The starting design is a 65-residue minibinder whose three helices and connecting loops sit against a DUF3467 domain-containing protein from Nitrospirota. All structures and outcomes described here are computed predictions, and none has been measured.

Target sequence: MSESKDKTIPLNVRLKPSEPSAHPLAANYTNVGVAQGIAYVDFGFIEPALLGAIAKTAKDGQVAPKGLEGHLVTRVAMGVDVLARLYQQIQQVLVTMREARQGKPRA

Starting binder sequence: SNMSEEEVFEYIRKNFKGLKEEESREMAAIIHEIFEMQGDLSPEQQETIIDGQVVHLQAQFAQNQ

Modelled complex:
């Protein structure tokens, strides 16, 4: 039987950078899928010039080329519980950003 | 200032005529949310974002079919 406390012991989680790079990797494309209970979150990068070229083709009423290729920056596998927590964290960030916008004059 | 959702929708309808109206409407809502998070952007920056997002979302919608 756990005694709930007015004392919550703070746990500080520190993620040390891995050896490949301390610099953040750029991504401008994402994909999320689930297979056999495991979530896969892909972060990709599509060259902006390529995006512009594809958009121009689409603006001319043509179907996009058969393949749009980008670079897989990283793929992360996680349990569905981790994915659900990530979703809640994303929602919190977006709510905070939306509230900040509502408090600022636009002009 | 950044384009309104309706202005984004009209841009998409004018410039991406192969899309269905419902798709264009859904994309405009998503893109407008991005603009609401981004502070003031130049017109060129906004068009670049719209164009890239339309391409991205078309690919995403096709995968989910």
């Amino acid at each position: 039987m756990s005694e709930s406390k007015d004392k919550t012991i703070p746990l500080n989680v520190r993620l040390k950078p891995s050896e490949p790079s301390a610099h953040p990797l750029a991504a401008n494309y994402t994909n999320v899928g689930v297979a056999q209970g495991i979530a896969y979150v892909d972060f990709g990068f599509i060259e902006p010039a390529l995006l512009g070229a594809i958009a121009k083709t689409a603006k001319d009423g043509q179907v996009a080329p058969k393949g749009l290729e980008g670079h897989l920056v990283t793929r992360v596998a996680m349990g569905v519980d981790v994915l659900a927590r990530l979703y809640q964290q994303i929602q919190q960030v977006l709510v905070t950003m939306r509230e900040a916008r509502q408090g600022k004059p636009r002009a | 200032s950044n384009m309104s959702e309706e202005e984004v929708f009209e841009y998409i309808r004018k410039n991406f005529k192969g899309l269905k109206e419902e798709e264009s409407r859904e994309m405009a809502a998503i893109i407008h949310e991005i603009f609401e998070m981004q502070g003031d952007l130049s017109p060129e920056q906004q068009e670049t974002i719209i164009d890239g997002q339309v391409v991205h979302l078309q690919a995403q919608f096709a995968q989910n079919q």

The binder's Tyr11 and Asn15, in helix 1, meet target Lys59, while Phe16, in the following loop, lies along the same target helix. From helix 2, Glu33, Glu36 and Met37 reach target Arg98, Arg101 and Leu94, respectively. In helix 3, Asp51 pairs with target Lys59, Val55 rests against target Leu51, Ile54 and Ala55, and His56 touches target Tyr29.

## Round 1: Position 37

Lysine in place of the binder's Met37 is predicted to destabilize the complex severely. Methionine rests on target Leu94, whereas the lysine variant cannot be placed with confidence. A positive charge is probably unwelcome so near target Arg98 and Arg101. The starting sequence remains the working design.

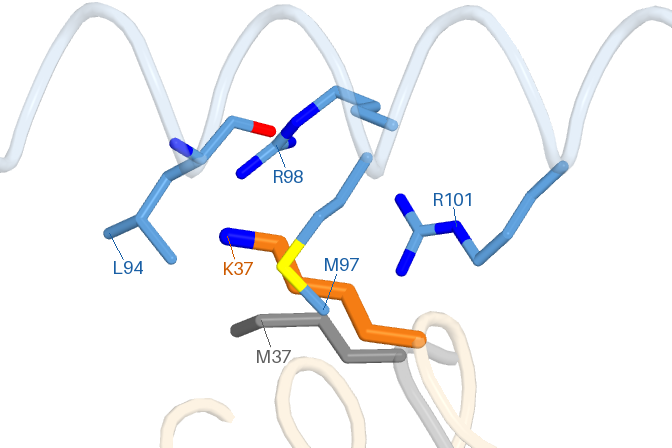
Lysine (orange) in place of Met37 (gray), with the variant laid onto the earlier pose and target Leu94, Met97, Arg98 and Arg101 in blue. Only one of the repeated predictions is pictured each time, with dashes for its possible hydrogen bonds; the discussion ignores those that don't recur across predictions.

## Round 2: Position 16

With tyrosine in place of the binder's Phe16, predicted binding is reduced. The original ring lies against target Ala55, Ala58 and Lys59, and the variant has no reliable docking arrangement. Tyrosine's added hydroxyl may be hard to accommodate against two alanine methyl groups. Phenylalanine stays.

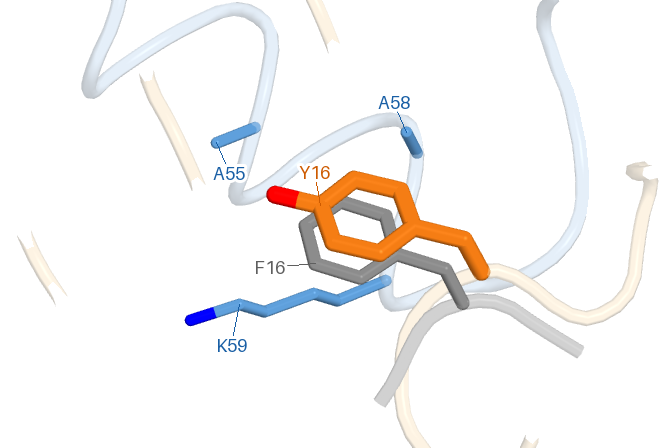
Tyrosine in place of Phe16, beside target Ala55, Ala58 and Lys59.

## Round 3: Position 16

Methionine in place of the binder's Phe16 is expected to hurt. The variant's position on the target is uncertain, and the change is dropped. Methionine is nonpolar, but its flexible chain may cover target Ala55 and Ala58 less well than a rigid ring.

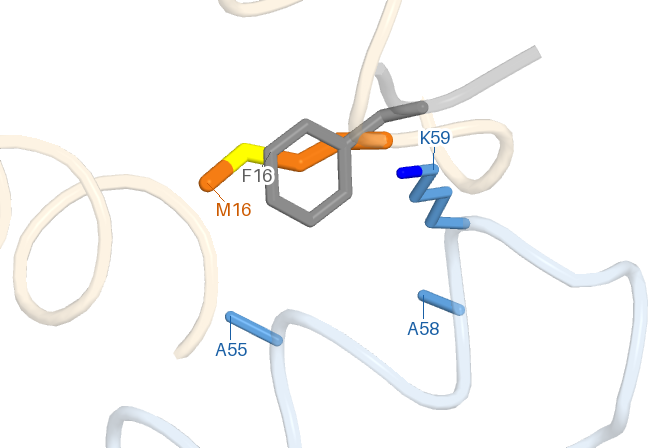
Methionine in place of Phe16, with target Ala55, Ala58 and Lys59.

## Round 4: Position 16

Leucine in place of the binder's Phe16 is inferior by the score. No dependable model of its contacts emerges, so the working design stands. Leucine is hydrophobic but shorter and branched, which suggests that shape matters here alongside nonpolar character.

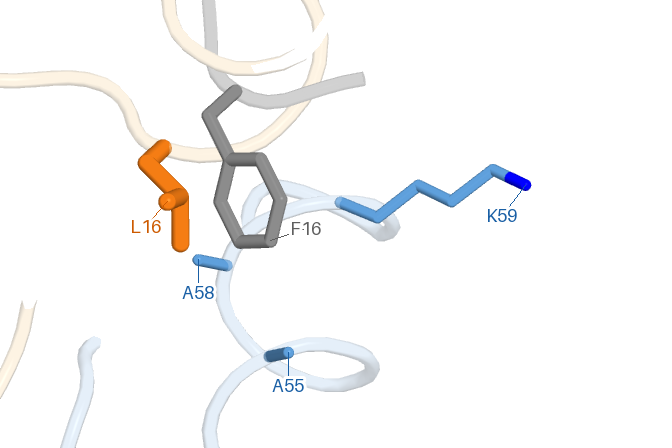
Leucine in place of Phe16, near target Ala55, Ala58 and Lys59.

## Round 5: Position 51

Glutamine in place of the binder's Asp51, in helix 3, is predicted to diminish binding sharply. Aspartate touches target Ala55 and forms a salt bridge with target Lys59. The variant has no trustworthy placement, plausibly because a neutral amide cannot replace that charge pair. Aspartate is retained.

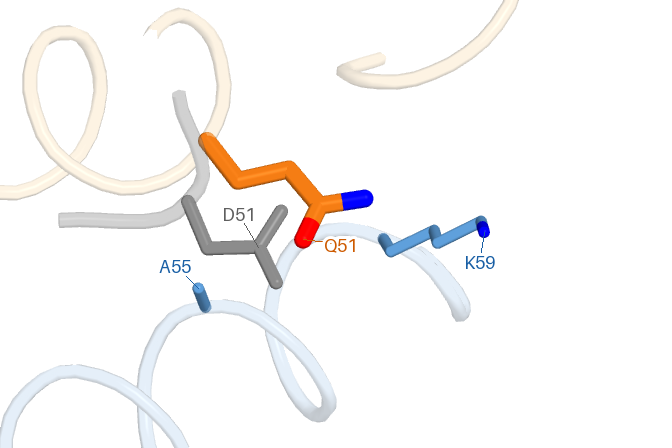
Glutamine in place of Asp51, with target Ala55 and Lys59.

## Round 6: Position 37

Leucine in place of the binder's Met37 is predicted to stabilize the complex. Where methionine meets only target Leu94, leucine also lies against target Met97 and Arg98. Its branched side chain suits a helix and seems to fit this surface more fully. Leu37 enters the working design.

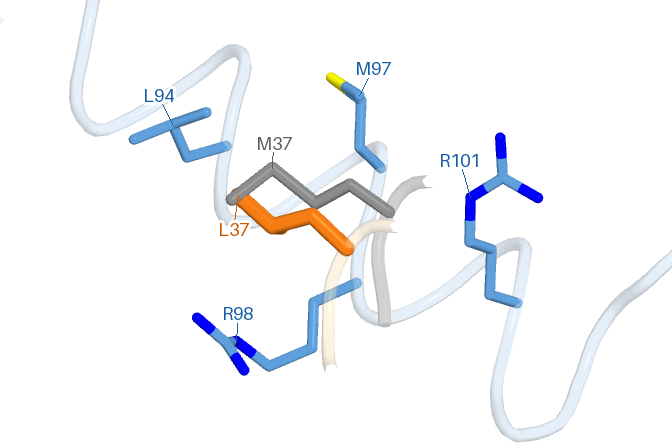
Leucine in place of Met37, facing target Leu94, Met97, Arg98 and Arg101.

## Round 7: Position 16

Aspartate in place of the binder's Phe16 is expected to hurt badly. The variant cannot be docked reliably and is set aside. A short, charged side chain would probably give up the ring's packing and be costly to bury against target Ala55 and Ala58.

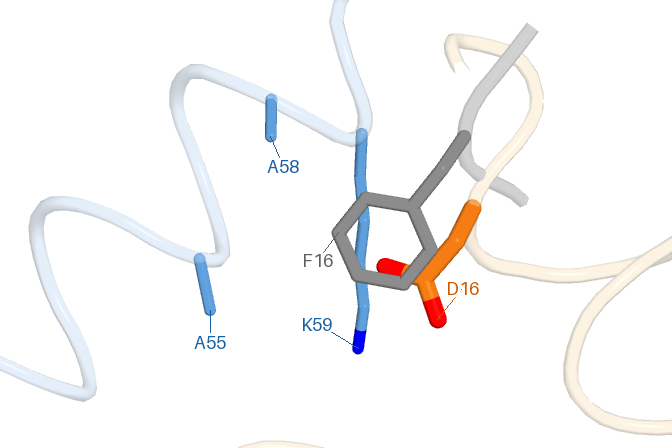
Aspartate in place of Phe16, beside target Ala55, Ala58 and Lys59.

## Round 8: Position 16

Leucine in place of the binder's Phe16, now alongside Leu37, is far inferior to the working design by the score. Its placement is again uncertain. The added packing in helix 2 apparently cannot compensate for removing the ring from target Ala55, Ala58 and Lys59, so Phe16 remains.

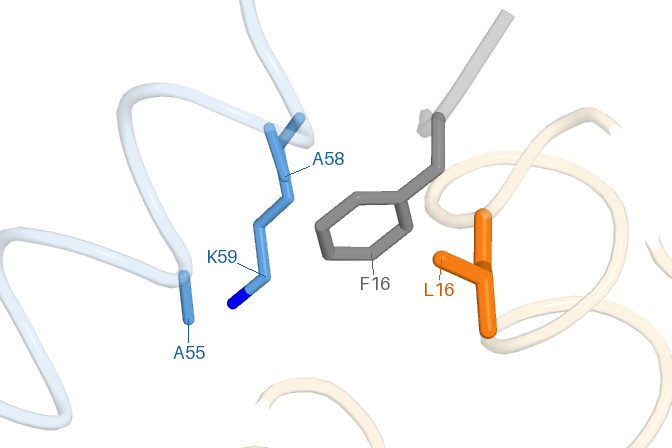
Leucine in place of Phe16, shown with target Ala55, Ala58 and Lys59.

## Round 9: Position 18

Phenylalanine in place of the binder's Gly18, in the same loop, is predicted to boost binding. Glycine has no consistent partner, but the ring reaches target Ala58 and the target loop of Gln62, Val63, Ala64 and Pro65.

Its neighbors adjust: binder Asn15 and Lys17 gain backbone hydrogen bonds to target Gln62, and Lys17 also leans against it, while Phe16 loses contact with target Ala55 and Ala58. Covering the mostly nonpolar target loop likely outweighs that loss. Phe18 is carried forward.

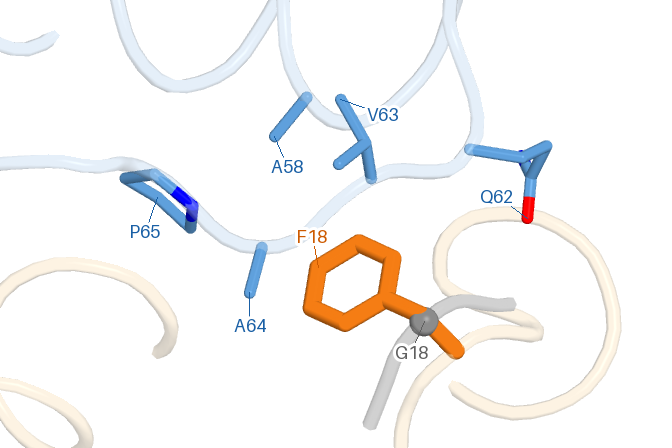
Phenylalanine in place of Gly18, with target Ala58, Gln62, Val63, Ala64 and Pro65.

## Round 10: Position 56

With isoleucine in place of the binder's His56, in helix 3, predicted binding is improved. Isoleucine keeps the contact with target Tyr29 and adds target Leu51, while binder Val55 gains target Leu68. A nonpolar side chain probably suits this hydrophobic patch better than a polar imidazole. The change is kept.

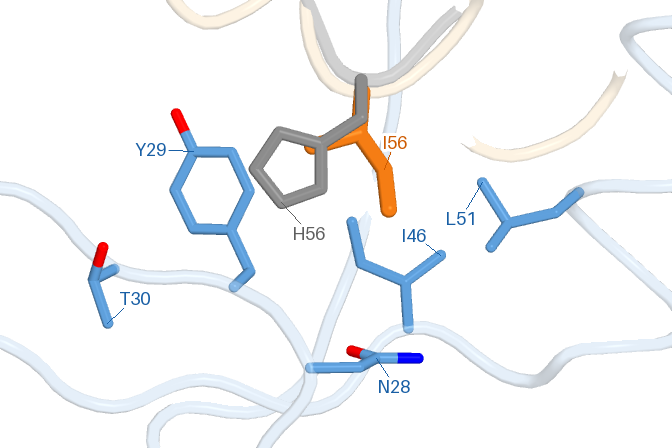
Isoleucine in place of His56, among target Asn28, Tyr29, Thr30, Ile46 and Leu51.

## Round 11: Position 39

Tyrosine in place of the binder's Gly39, in the loop after helix 2, leaves predicted binding essentially unchanged. Both residues only graze target Arg101, so the ring finds little to cover. Elsewhere, binder Tyr11 gains a hydrogen bond to target Lys59, while Asn15 and Lys17 lose their contacts with target Gln62. Glycine stays.

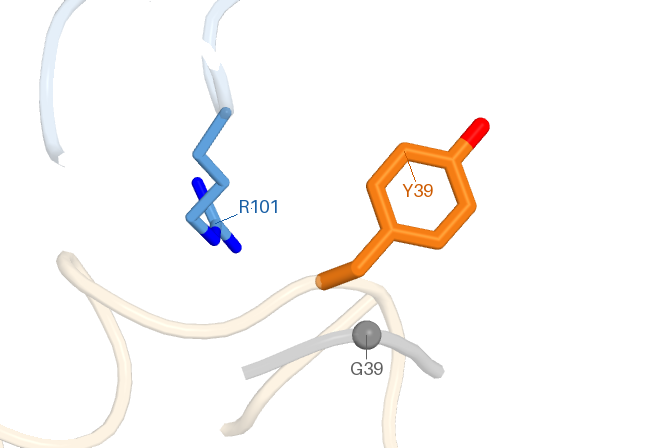
Tyrosine in place of Gly39, near target Arg101.

## Round 12: Position 11

Glutamine in place of the binder's Tyr11, in helix 1, is expected neither to help nor to hurt. In the working design, tyrosine only brushes target Lys59, and glutamine makes no lasting contact. The hydrogen bond that tyrosine forms in some models therefore seems dispensable. The change is not adopted.

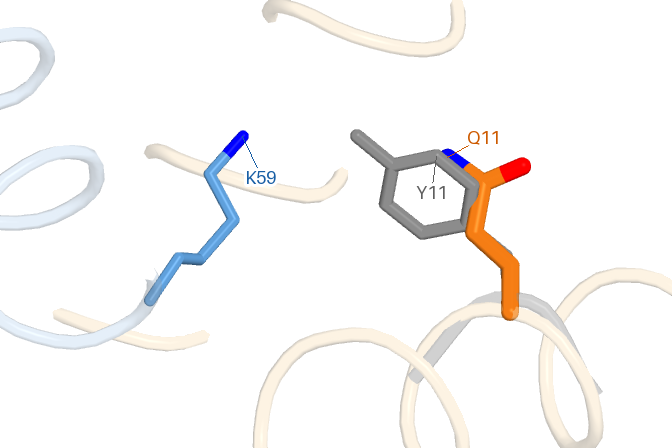
Glutamine in place of Tyr11, with target Lys59.

## Round 13: Position 52

Aspartate in place of the binder's Gly52, in helix 3, is about equal by the score. A marginal contact with target Leu51 becomes a fuller one, and binder Tyr11 hydrogen-bonds to target Lys59, but binder Asp51 loses its contact with target Ala55. These shifts may cancel, and the working design keeps glycine.

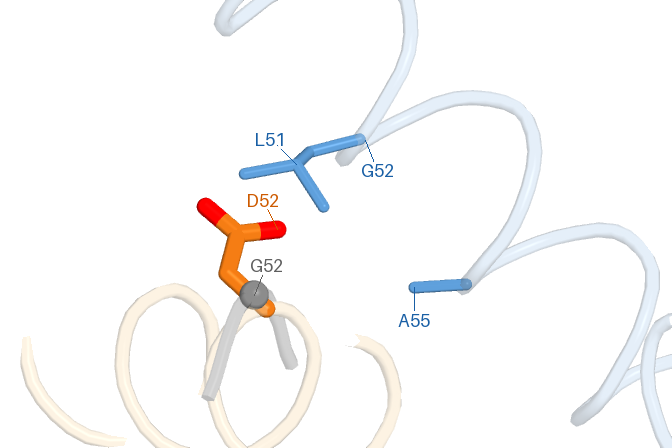
Aspartate in place of binder Gly52, beside the target's Leu51, Gly52 and Ala55.

## Round 14: Position 37

With aspartate in place of the binder's Leu37, predicted binding is about the same. Leucine's packing, here against target Met97, gives way to a salt bridge with target Arg101. Binder Glu33 also pairs with that arginine and Glu36 rests against it, while Gln38 loses its backbone hydrogen bond to it and Val55 loses target Leu68.

Charge pairing appears to compensate for lost packing. Set beside the lysine of round 1, this suggests that the sign of a charge matters here. Leucine is retained.

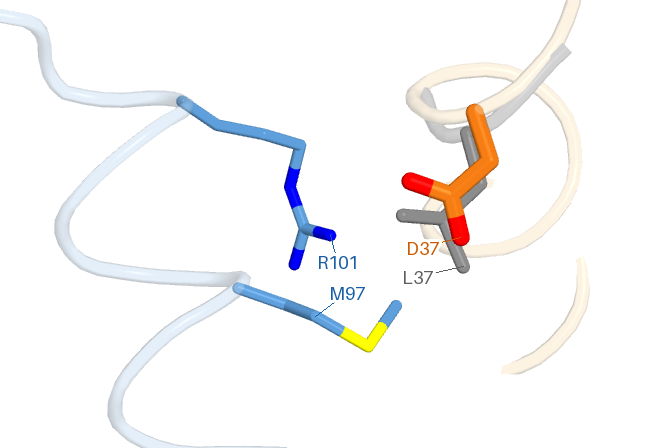
Aspartate in place of Leu37, with the old binder laid onto the new pose beside target Met97 and Arg101.

## Round 15: Position 58

Methionine in place of the binder's Gln58, in helix 3, is expected to help. Glutamine skims target Ala64 and Pro65, whereas methionine settles against the proline, whose nonpolar ring probably favors a thioether over an amide. Binder Phe18 gives up its own contact with that proline, and Glu33 gains packing against target Arg98. Met58 joins the working design.

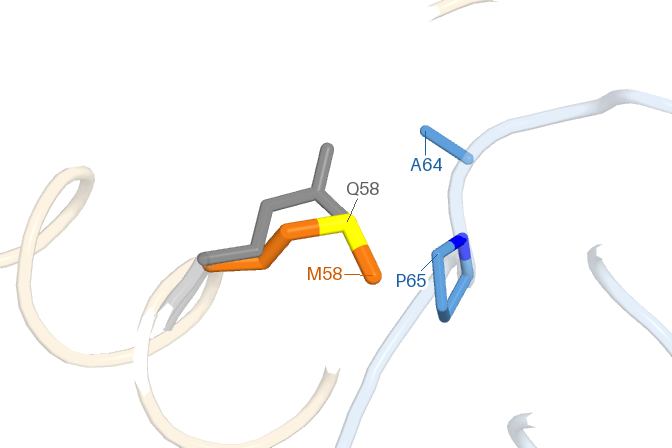
Methionine in place of Gln58, with target Ala64 and Pro65.

## Round 16: Position 29

Glutamate in place of the binder's Ala29, in helix 2, has no clear effect on predicted binding. Neither residue touches the target consistently, so the added charge presumably has no partner there. Alanine stays.

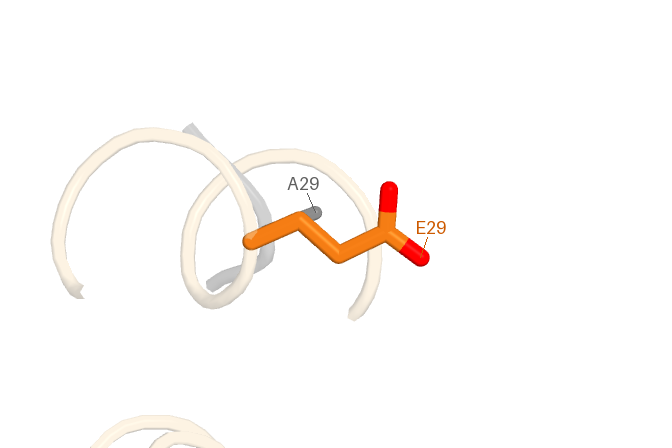
Glutamate in place of Ala29, with no target residue close enough to be drawn.

## What the predictions favor

The best design carries Phe18, Leu37, Ile56 and Met58. It is far superior to the start by the score, and its interface is predicted with confidence.

Final binder sequence: SNMSEEEVFEYIRKNFKFLKEEESREMAAIIHEIFELQGDLSPEQQETIIDGQVVILMAQFAQNQ

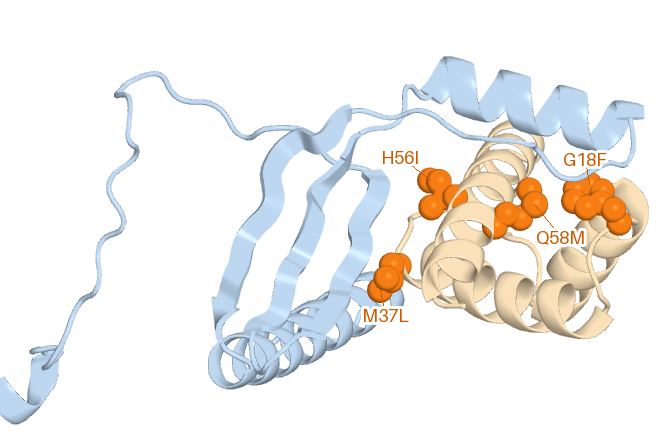
The final complex, with the target pale blue, the binder pale orange and side chains that differ from the start as orange spheres.

The predictions favor nonpolar coverage of neighboring target patches. Binder Phe18 supplies a ring for target Ala58 and the loop from Gln62 to Ala64, and binder Met58 covers target Pro65. The branched Val55 and Ile56 of the binder together cover target Tyr29, Leu51, Ile54 and Ala55. Binder Leu37 fits against target Leu94, Met97 and Arg98, although aspartate does about as well.

Around this packing, acidic side chains meet the target's positive charges: binder Asp51 pairs with target Lys59, Glu33 with target Arg98, and Asp40 with target Arg101. Of these, only Asp51 is tested by substitution. Binder Gln60 and Gln63, also untested, add hydrogen bonds to the target strand at Thr30 and Tyr29.

The changes to avoid in the binder are lysine at position 37, loss of the acid at 51, and replacement of Phe16, where every alternative tried reduces predicted binding. Those tried at positions 11, 29, 39 and 52, at the edge of the interface or outside it, make little predicted difference.